# Side-chain swaps in a minibinder against a RelE/ParE family toxin

The target was a bacterial RelE/ParE family toxin, the toxic partner in a type II toxin-antitoxin system.

Target sequence: MRFERTDTFKADWERLSDPEREMCRTSIKALHAAAERIVADPGQAWPSNLRVKKVASAPRVWEMTWSFSGPDGRATFEWVEIDGASGIRWRRIGGNRVFRQP

The starting design was a helical minibinder of 93 residues: QNSKHLTIEEKYDRAERLIKKLDKPGDKGSKEVDEVLSDLVTVPARMNKMIDILEKAVKSGDGKLFLEKMKEYMEKKGDKDTVKELDAILKAN

Predicted structure:
């Protein structure tokens, strides 16, 4: 899956601890694998364990939430075209906080 | 009608030409808008890029009729979230 990160996401990432970053990498890998399946078959649903939902205040923005082991985390993303192919633009990432700007 | 040989960039170029052309309404323009939308809105990443192109055009004083046609198209498909986004662009401009 092609992807990009906003400057805000990069700043959010730098505020995470190393254990938090490792959990985020695991969740992002799962999201990218699901996104590839959805591109190949648009009828596919997001995996329920990623708790993907649309953000009400920003209709094209999606939020992924995870709680595998340890504190909950969340990230926001949007579908974007990268070099003519479907991709993911990561907007925010963090712990168990509601984003003011998702 | 059939755009199987157009590159994705040529499809966006066709859409941008229609955005400007529909400032002067005609029956032929409506059919062409539906053809362009059927090419672009079935893929979320392409739909989002189309909305970005359209928002830029509306801010420049073009494309309100195309936006209304896109809103009608997305209503018929039952995509309420996209209709809400298109409405927000209309309200802001």
């Amino acid at each position: 899956m092609r992807f990009e990160r906003t400057d805000t996401f990069k700043a959010d990432w730098e505020r995470l601890s190393d254990p938090e970053r490792e959990m985020c990498r695991t969740s992002i890998k799962a999201l990218h694998a699901a996104a590839e399946r959805i591109v190949a078959d648009p009828g596919q649903a997001w995996p329920s364990n990623l708790r993907v939902k649309k953000v009400a205040s920003a209709p094209r923005v999606w939020e992924m939430t995870w709680s595998f082991s340890g504190p909950d985390g969340r990230a926001t993303f949007e579908w974007v075209e990268i070099d003519g192919a479907s991709g993911i633009r990561w907007r925010r990432i963090g712990g168990n906080r509601v984003f003011r700007q998702p | 009608q059939n755009s199987k040989h157009l590159t994705i960039e040529e499809k966006y170029d066709r859409a941008e030409r229609l955005i400007k052309k529909l400032d002067k309404p005609g029956d032929k323009g409506s059919k062409e808008v539906d053809e362009v939308l059927s090419d672009l809105v079935t893929v979320p990443a392409r739909m989002n890029k189309m909305i970005d192109i359209l928002e830029k055009a509306v801010k420049s004083g073009d494309g309100k009729l195309f936006l209304e046609k896109m809103k009608e198209y997305m209503e018929k498909k039952g995509d309420k979230d996209t209709v809400k986004e298109l409405d927000a662009i209309l309200k802001a401009n």

The site on the target combined strand residues W79, V80, E81 and S86 with two basic loop residues, K54 and R60. The starting binder met it mainly through helix 3, with additional contacts from helices 1 and 5. All structures and outcomes here were predicted computationally, and none was tested by experiment.

## Round 1: E9->Q and N48->Q

Binder E9, in helix 1, sat near the like charge of target E81. Binder N48, in helix 3, lay against target R60 and hydrogen-bonded to the backbone of target W79. When both became glutamine, predicted binding went down, and the starting design was kept.

Q9 had no lasting contact, and Q48 only grazed target K54, R60, W62 and W79. The binder shifted, and its Y12 lost a hydrogen bond to target E81. Lost hydrogen bonds may have outweighed any relief from charge repulsion.

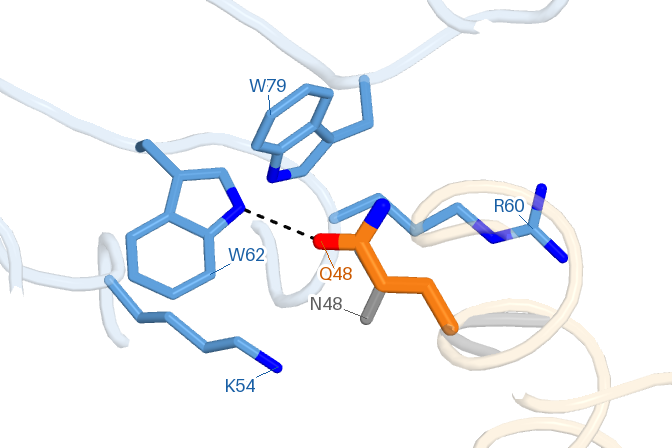
N48->Q with the old binder overlaid on the new pose, showing the old side chain in gray, the new one in orange and target K54, R60, W62 and W79 in blue. The close-ups each come from a single predicted structure, whose polar contacts are dashed; the discussion ignores those that don't recur across predictions.

## Round 2: I51->V and D52->Q

In binder helix 3, I51 brushed target R60 and D52 formed a salt bridge with it. Placed in the starting design, I51->V and D52->Q shifted predicted binding very unfavorably and were dropped.

The binder could not be placed reliably. Removing the charge opposite target R60 was a plausible cause, although neither swap was tested alone.

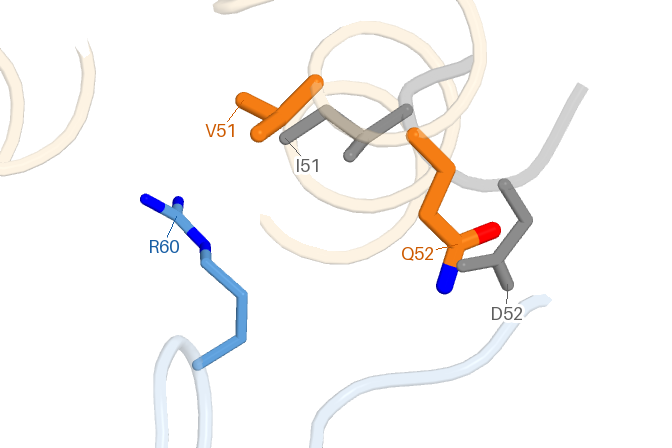
I51->V and D52->Q beside target R60.

## Round 3: A45->S

Binder A45, in helix 3, nestled against target W79, V80, E81 and S86. For predicted binding, A45->S was beneficial, and this variant became the best design so far.

Serine still rested on target W79, V80 and S86 and added a hydrogen bond to S86. It was probably small enough to fit while offering a hydroxyl to a polar neighbor.

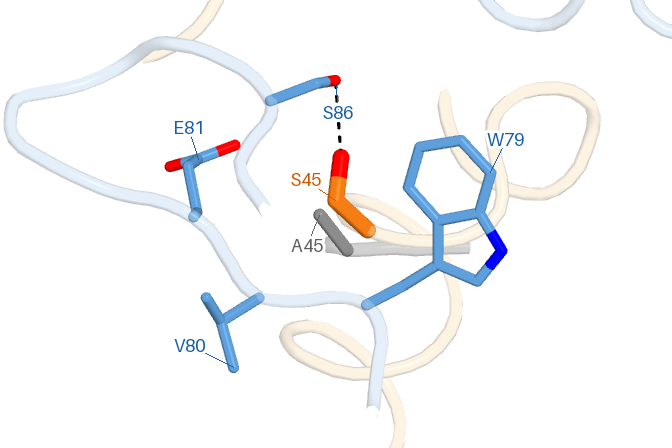
A45->S with target W79, V80, E81 and S86.

## Round 4: P25->K and S45->A

Binder P25, in helix 1, had no regular target partner, while S45 supplied the hydrogen bond to target S86. The P25->K and S45->A swaps reduced predicted affinity, so the S45 design stayed.

K25 did not engage the target, and A45 resumed its original contacts. Given round 3, the missing hydroxyl was the likelier cause.

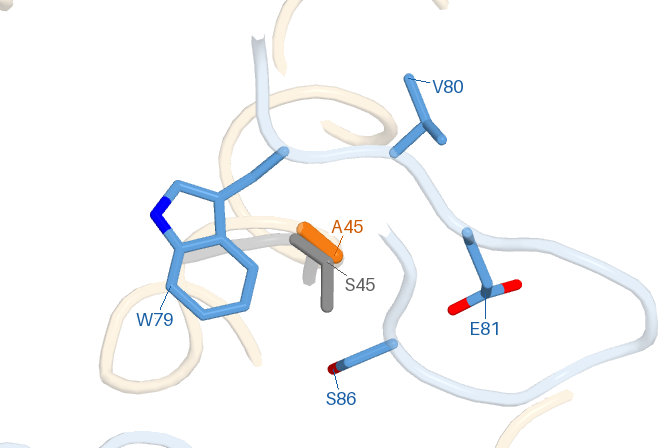
S45->A with target W79, V80, E81 and S86.

## Round 5: V43->F

Binder V43, in the loop before helix 3, made only glancing contact with target S86. The predicted consequence of V43->F for complex formation was a large loss, and the variant was set aside.

The ring lay against target I38, V39, P42 and W79. The binder moved, and its D81 left target K54. Accommodating the larger side chain there may have strained the rest of the interface.

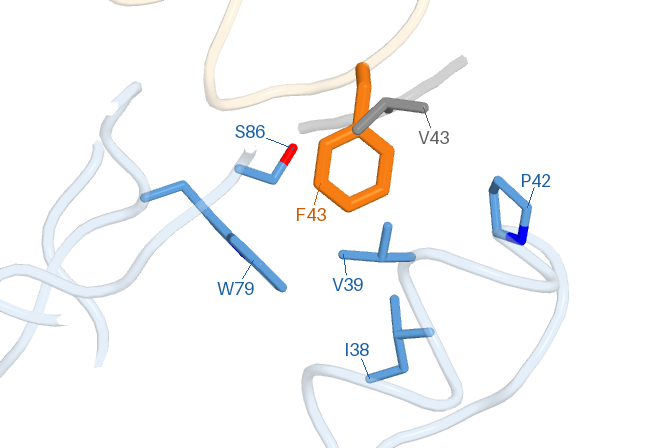
V43->F with target I38, V39, P42, W79 and S86.

## Round 6: V43->F, S45->A and K49->R

Binder V43 grazed target S86, binder S45 hydrogen-bonded to that same residue, and K49 in helix 3 formed a salt bridge with target E81. Tighter binding was computed for V43->F, S45->A and K49->R together, and all three were carried forward.

In a shifted pose, F43 now covered target E81, G84, A85 and S86. A45 touched target V80 and E81, while R49 had no steady partner. Binder R46 took over the bridge to target E81, binder D79 reached target P42, and binder E85 gained a bridge to target K54. Hydrogen bonds from binder Y12 and N48 were lost. The combination apparently allowed a seating that phenylalanine alone had not, so no single swap could be credited.

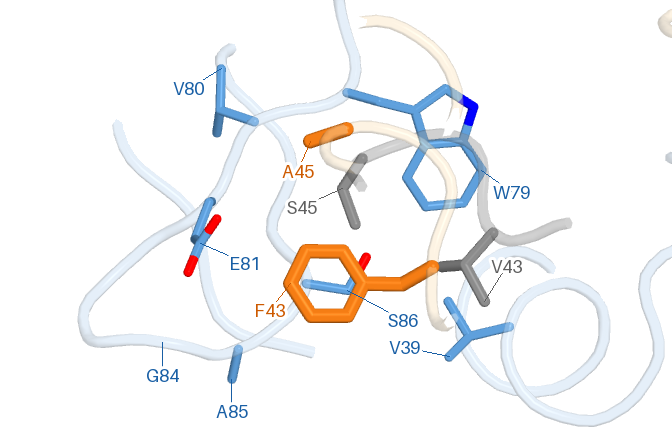
V43->F and S45->A with target V39, W79, V80, E81, G84, A85 and S86.

## Round 7: F43->P, R46->E and E85->M

Binder F43 covered the patch around target A85, and R46 paired with target E81 and the backbone of target G84. Binder E85, in helix 5, bridged target K54 and R60. When F43->P, R46->E and E85->M were made, predicted binding fell sharply, and none was kept.

The binder adopted a different pose, with P43 on target P42, M85 on target K54 and E46 unpartnered. Losing the ring and the salt bridges, and putting an acid near target E81, could all have contributed.

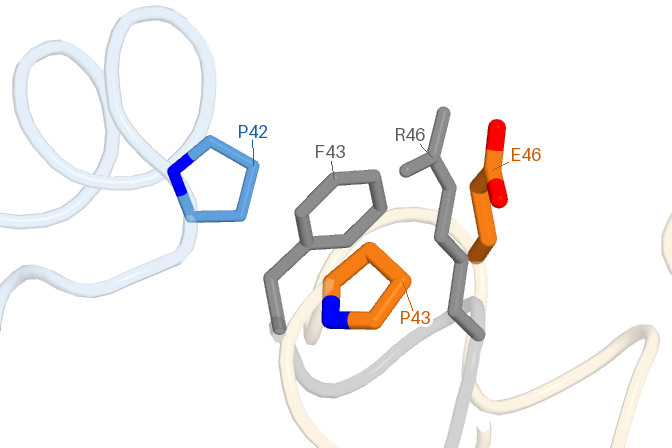
F43->P and R46->E near target P42, with the old binder overlaid on the new pose.

## Round 8: F43->V and R46->K

Binder F43 and R46 both engaged target E81 and G84. Introduced into the best design so far, F43->V and R46->K moved predicted binding strongly in the unfavorable direction and were discarded.

V43 only skimmed target P42 and S86, and K46 hardly reached target E81. The binder slid, bringing its E9 back near that acid. Positive charge at position 46 seemed insufficient without the ring, arginine's reach and hydrogen bonding, or both.

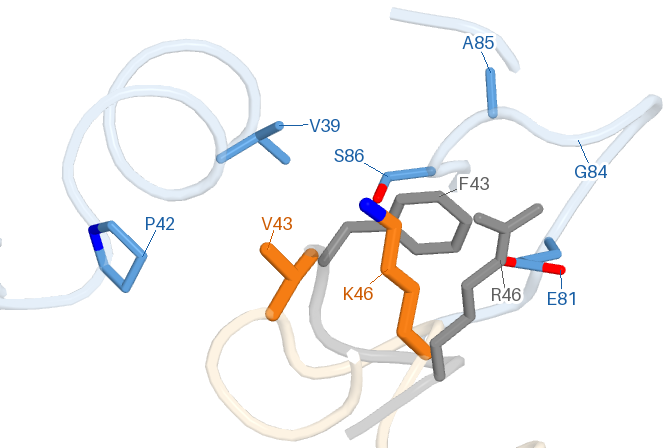
F43->V and R46->K with target V39, P42, E81, G84, A85 and S86.

## Round 9: T42->A and F43->S

Binder loop residue T42 had no persistent contact, whereas F43 lay across target E81, G84, A85 and S86. For predicted binding, T42->A with F43->S was highly detrimental, and the round 6 design remained.

A42 stayed unengaged, and S43 just brushed target S86. As the pose shifted, binder D79 left target P42 and binder E85 lost its bridge to target K54. The ring had probably helped hold the binder in position.

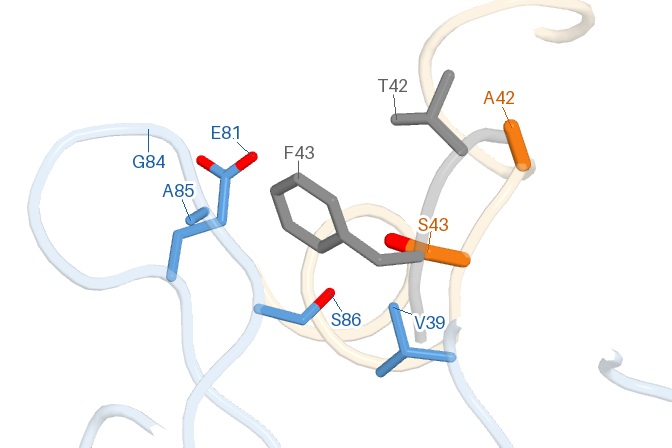
T42->A and F43->S with target V39, E81, G84, A85 and S86.

## Round 10: A45->G, D79->L and E85->S

Binder A45 touched target V80 and E81, binder loop residue D79 touched target P42, and binder E85 bridged target K54 and R60. The A45->G, D79->L and E85->S swaps lowered predicted affinity and were not retained.

G45 grazed target W79, L79 rested on target D41, and S85 had no stable partner. The binder moved toward target I38 and V39, and its N48 and D52 lost target R60. Missing salt bridges and glycine's weak helix preference were both possible causes.

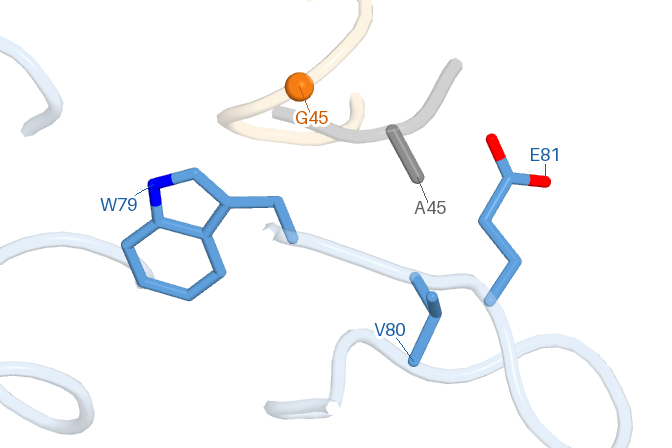
A45->G with target W79, V80 and E81.

## Round 11: P25->K and Y73->F

Neither P25 in binder helix 1 nor Y73 in helix 4 touched the target consistently. For complex formation, P25->K with Y73->F brought a predicted gain, and both entered the best design so far.

Neither new residue made a steady contact, so the interface did not explain the result.

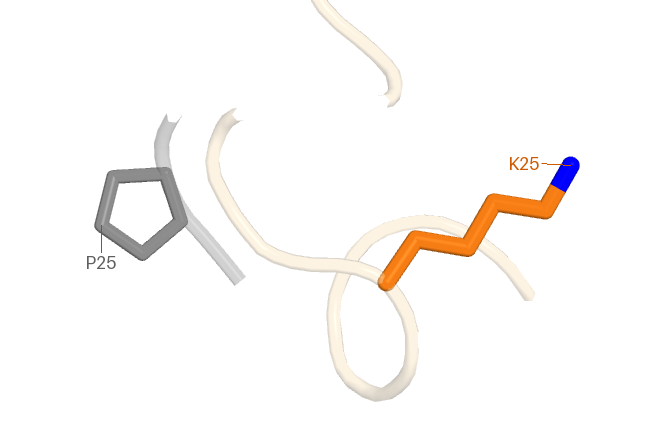
P25->K with the old binder overlaid on the new pose and no target residue near enough to draw.

## Round 12: D27->A

Binder D27, in helix 2, had no lasting target contact. Much weaker binding was computed for D27->A, and aspartate was kept.

A27 also lacked a target partner, leaving the loss unexplained by contacts. The aspartate may have supported the binder's own fold.

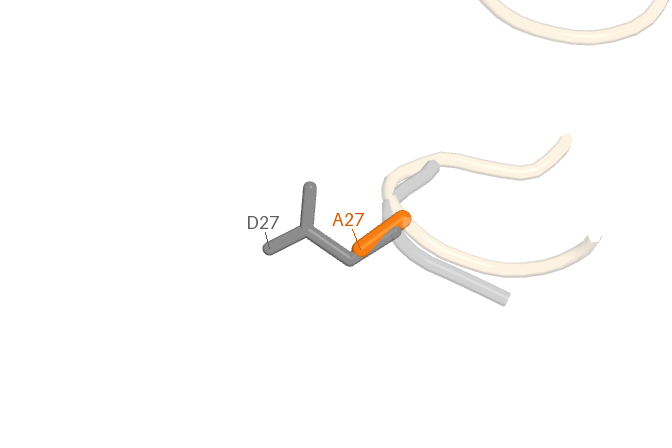
D27->A with the old binder overlaid on the new pose and no target residue within drawing range.

## Round 13: N48->W and G78->Y

Binder N48 leaned on target R60, and binder loop residue G78 lightly touched target P42 and G43. With N48->W and G78->Y in place, predicted binding went down steeply, and both were rejected.

No dependable pose emerged. Either bulky aromatic side chain could have crowded the interface.

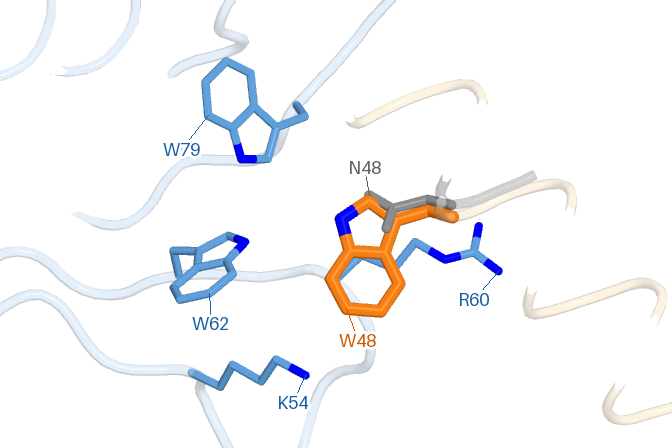
N48->W with target K54, R60, W62 and W79.

## Round 14: D39->E, F43->S and N48->D

Binder D39, in helix 2, had no steady partner, F43 covered the patch around target A85, and N48 touched target R60. Placed in the best design so far, D39->E, F43->S and N48->D shifted modelled binding very unfavorably and were dropped.

E39 remained unengaged, S43 hydrogen-bonded to target E81, and D48 bridged target K54 and hydrogen-bonded to target W62. However, binder R46 lost target G84, binder K77 lost target P42, and binder E85 lost its bridge to target R60. The new polar contacts apparently could not replace these and the ring's packing.

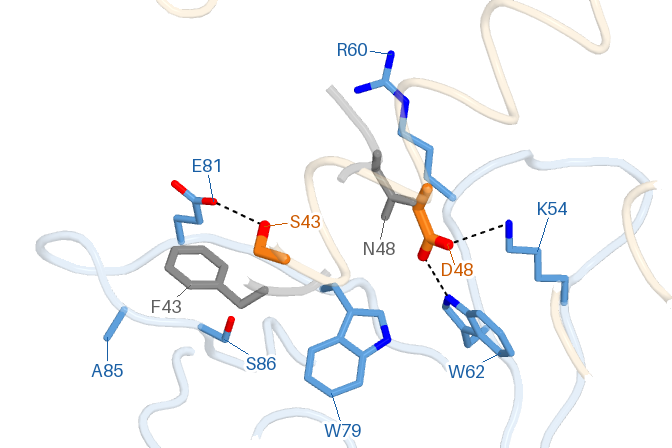
F43->S and N48->D with target K54, R60, W62, W79, E81, A85 and S86.

## Round 15: A45->I

Binder A45 sat against target W79, V80 and E81. For predicted binding, A45->I was severely detrimental, so alanine stayed.

The complex had no reliable arrangement. A branched side chain was probably too large for a position that had accommodated alanine and serine.

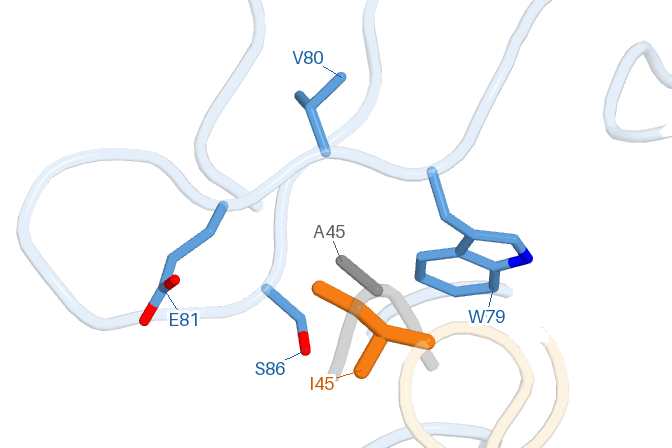
A45->I with target W79, V80, E81 and S86.

## Round 16: P44->A and D52->Q

In binder helix 3, P44 rested on target W79 and D52 paired with target R60. The P44->A and D52->Q swaps greatly reduced predicted affinity and were not adopted.

The binder's placement was uncertain, as in round 2. That pointed toward the shared D52->Q swap, although losing proline's packing on tryptophan may also have mattered.

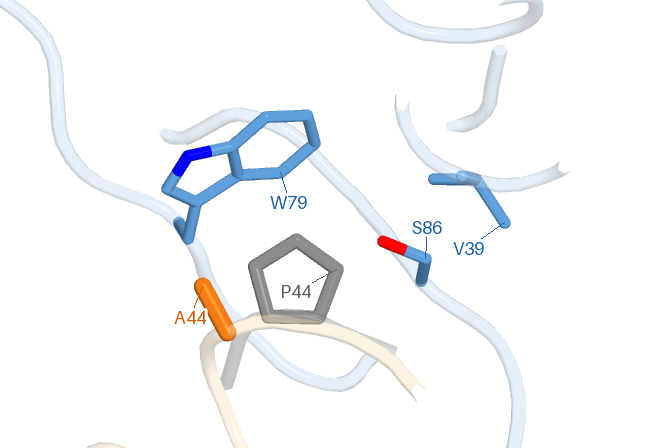
P44->A with target V39, W79 and S86, the variant overlaid on the earlier design's pose.

## Round 17: K77->H and E85->H

Binder K77, in helix 4, touched target P42, and binder E85 bridged target K54 and R60. Far weaker binding was computed for K77->H with E85->H, and neither was kept.

No trustworthy pose was found. Histidine could not supply glutamate's negative charge, a likely factor, though the two swaps were not separated.

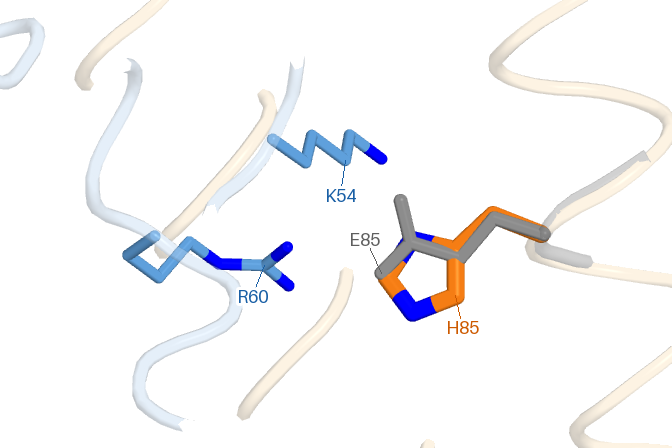
E85->H with target K54 and R60, the variant overlaid on the earlier design's pose.

## The final design: P25->K, V43->F, K49->R and Y73->F

The round 11 design was the best overall. It had a confidently modelled interface and was predicted to bind far better than the start.

Final sequence: QNSKHLTIEEKYDRAERLIKKLDKKGDKGSKEVDEVLSDLVTFPARMNRMIDILEKAVKSGDGKLFLEKMKEFMEKKGDKDTVKELDAILKAN

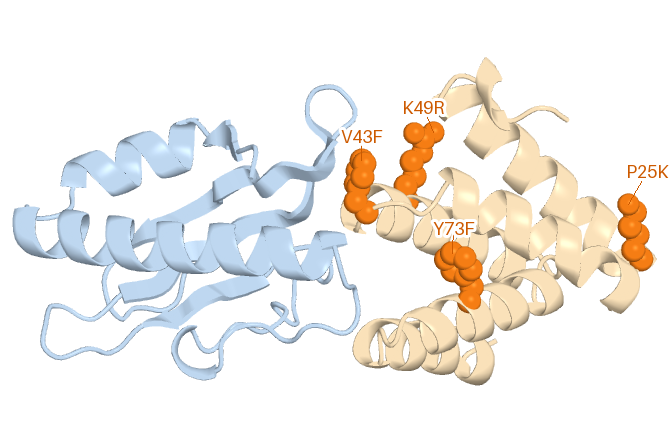
The whole final complex, with the target in pale blue, the binder in pale orange and side chains that differ from the start as orange spheres.

## What this target wanted from a binder

The predictions favored an interface carried by binder positions 43 to 46. Phenylalanine at 43 covered target E81, G84, A85 and S86, though it was favored only when it arrived with A45 and R49. Proline at 44 rested on target W79, a small residue at 45 fitted against the strand, and arginine at 46 held target E81 and the G84 backbone.

They also favored acids at binder positions 52 and 85, both facing target R60 and the latter also reaching target K54. Binder N48 added a compact contact with target R60, and binder K77 and D79 rested on target P42. Evidence for these positions came from combined swaps.

Designs fared worse in the predictions when they added bulk at binder position 45, enlarged 48 and 78 together, neutralized either acid, or replaced the seated F43 or R46. Residues without target contacts also called for care, since replacing binder D27 alone caused a large predicted loss.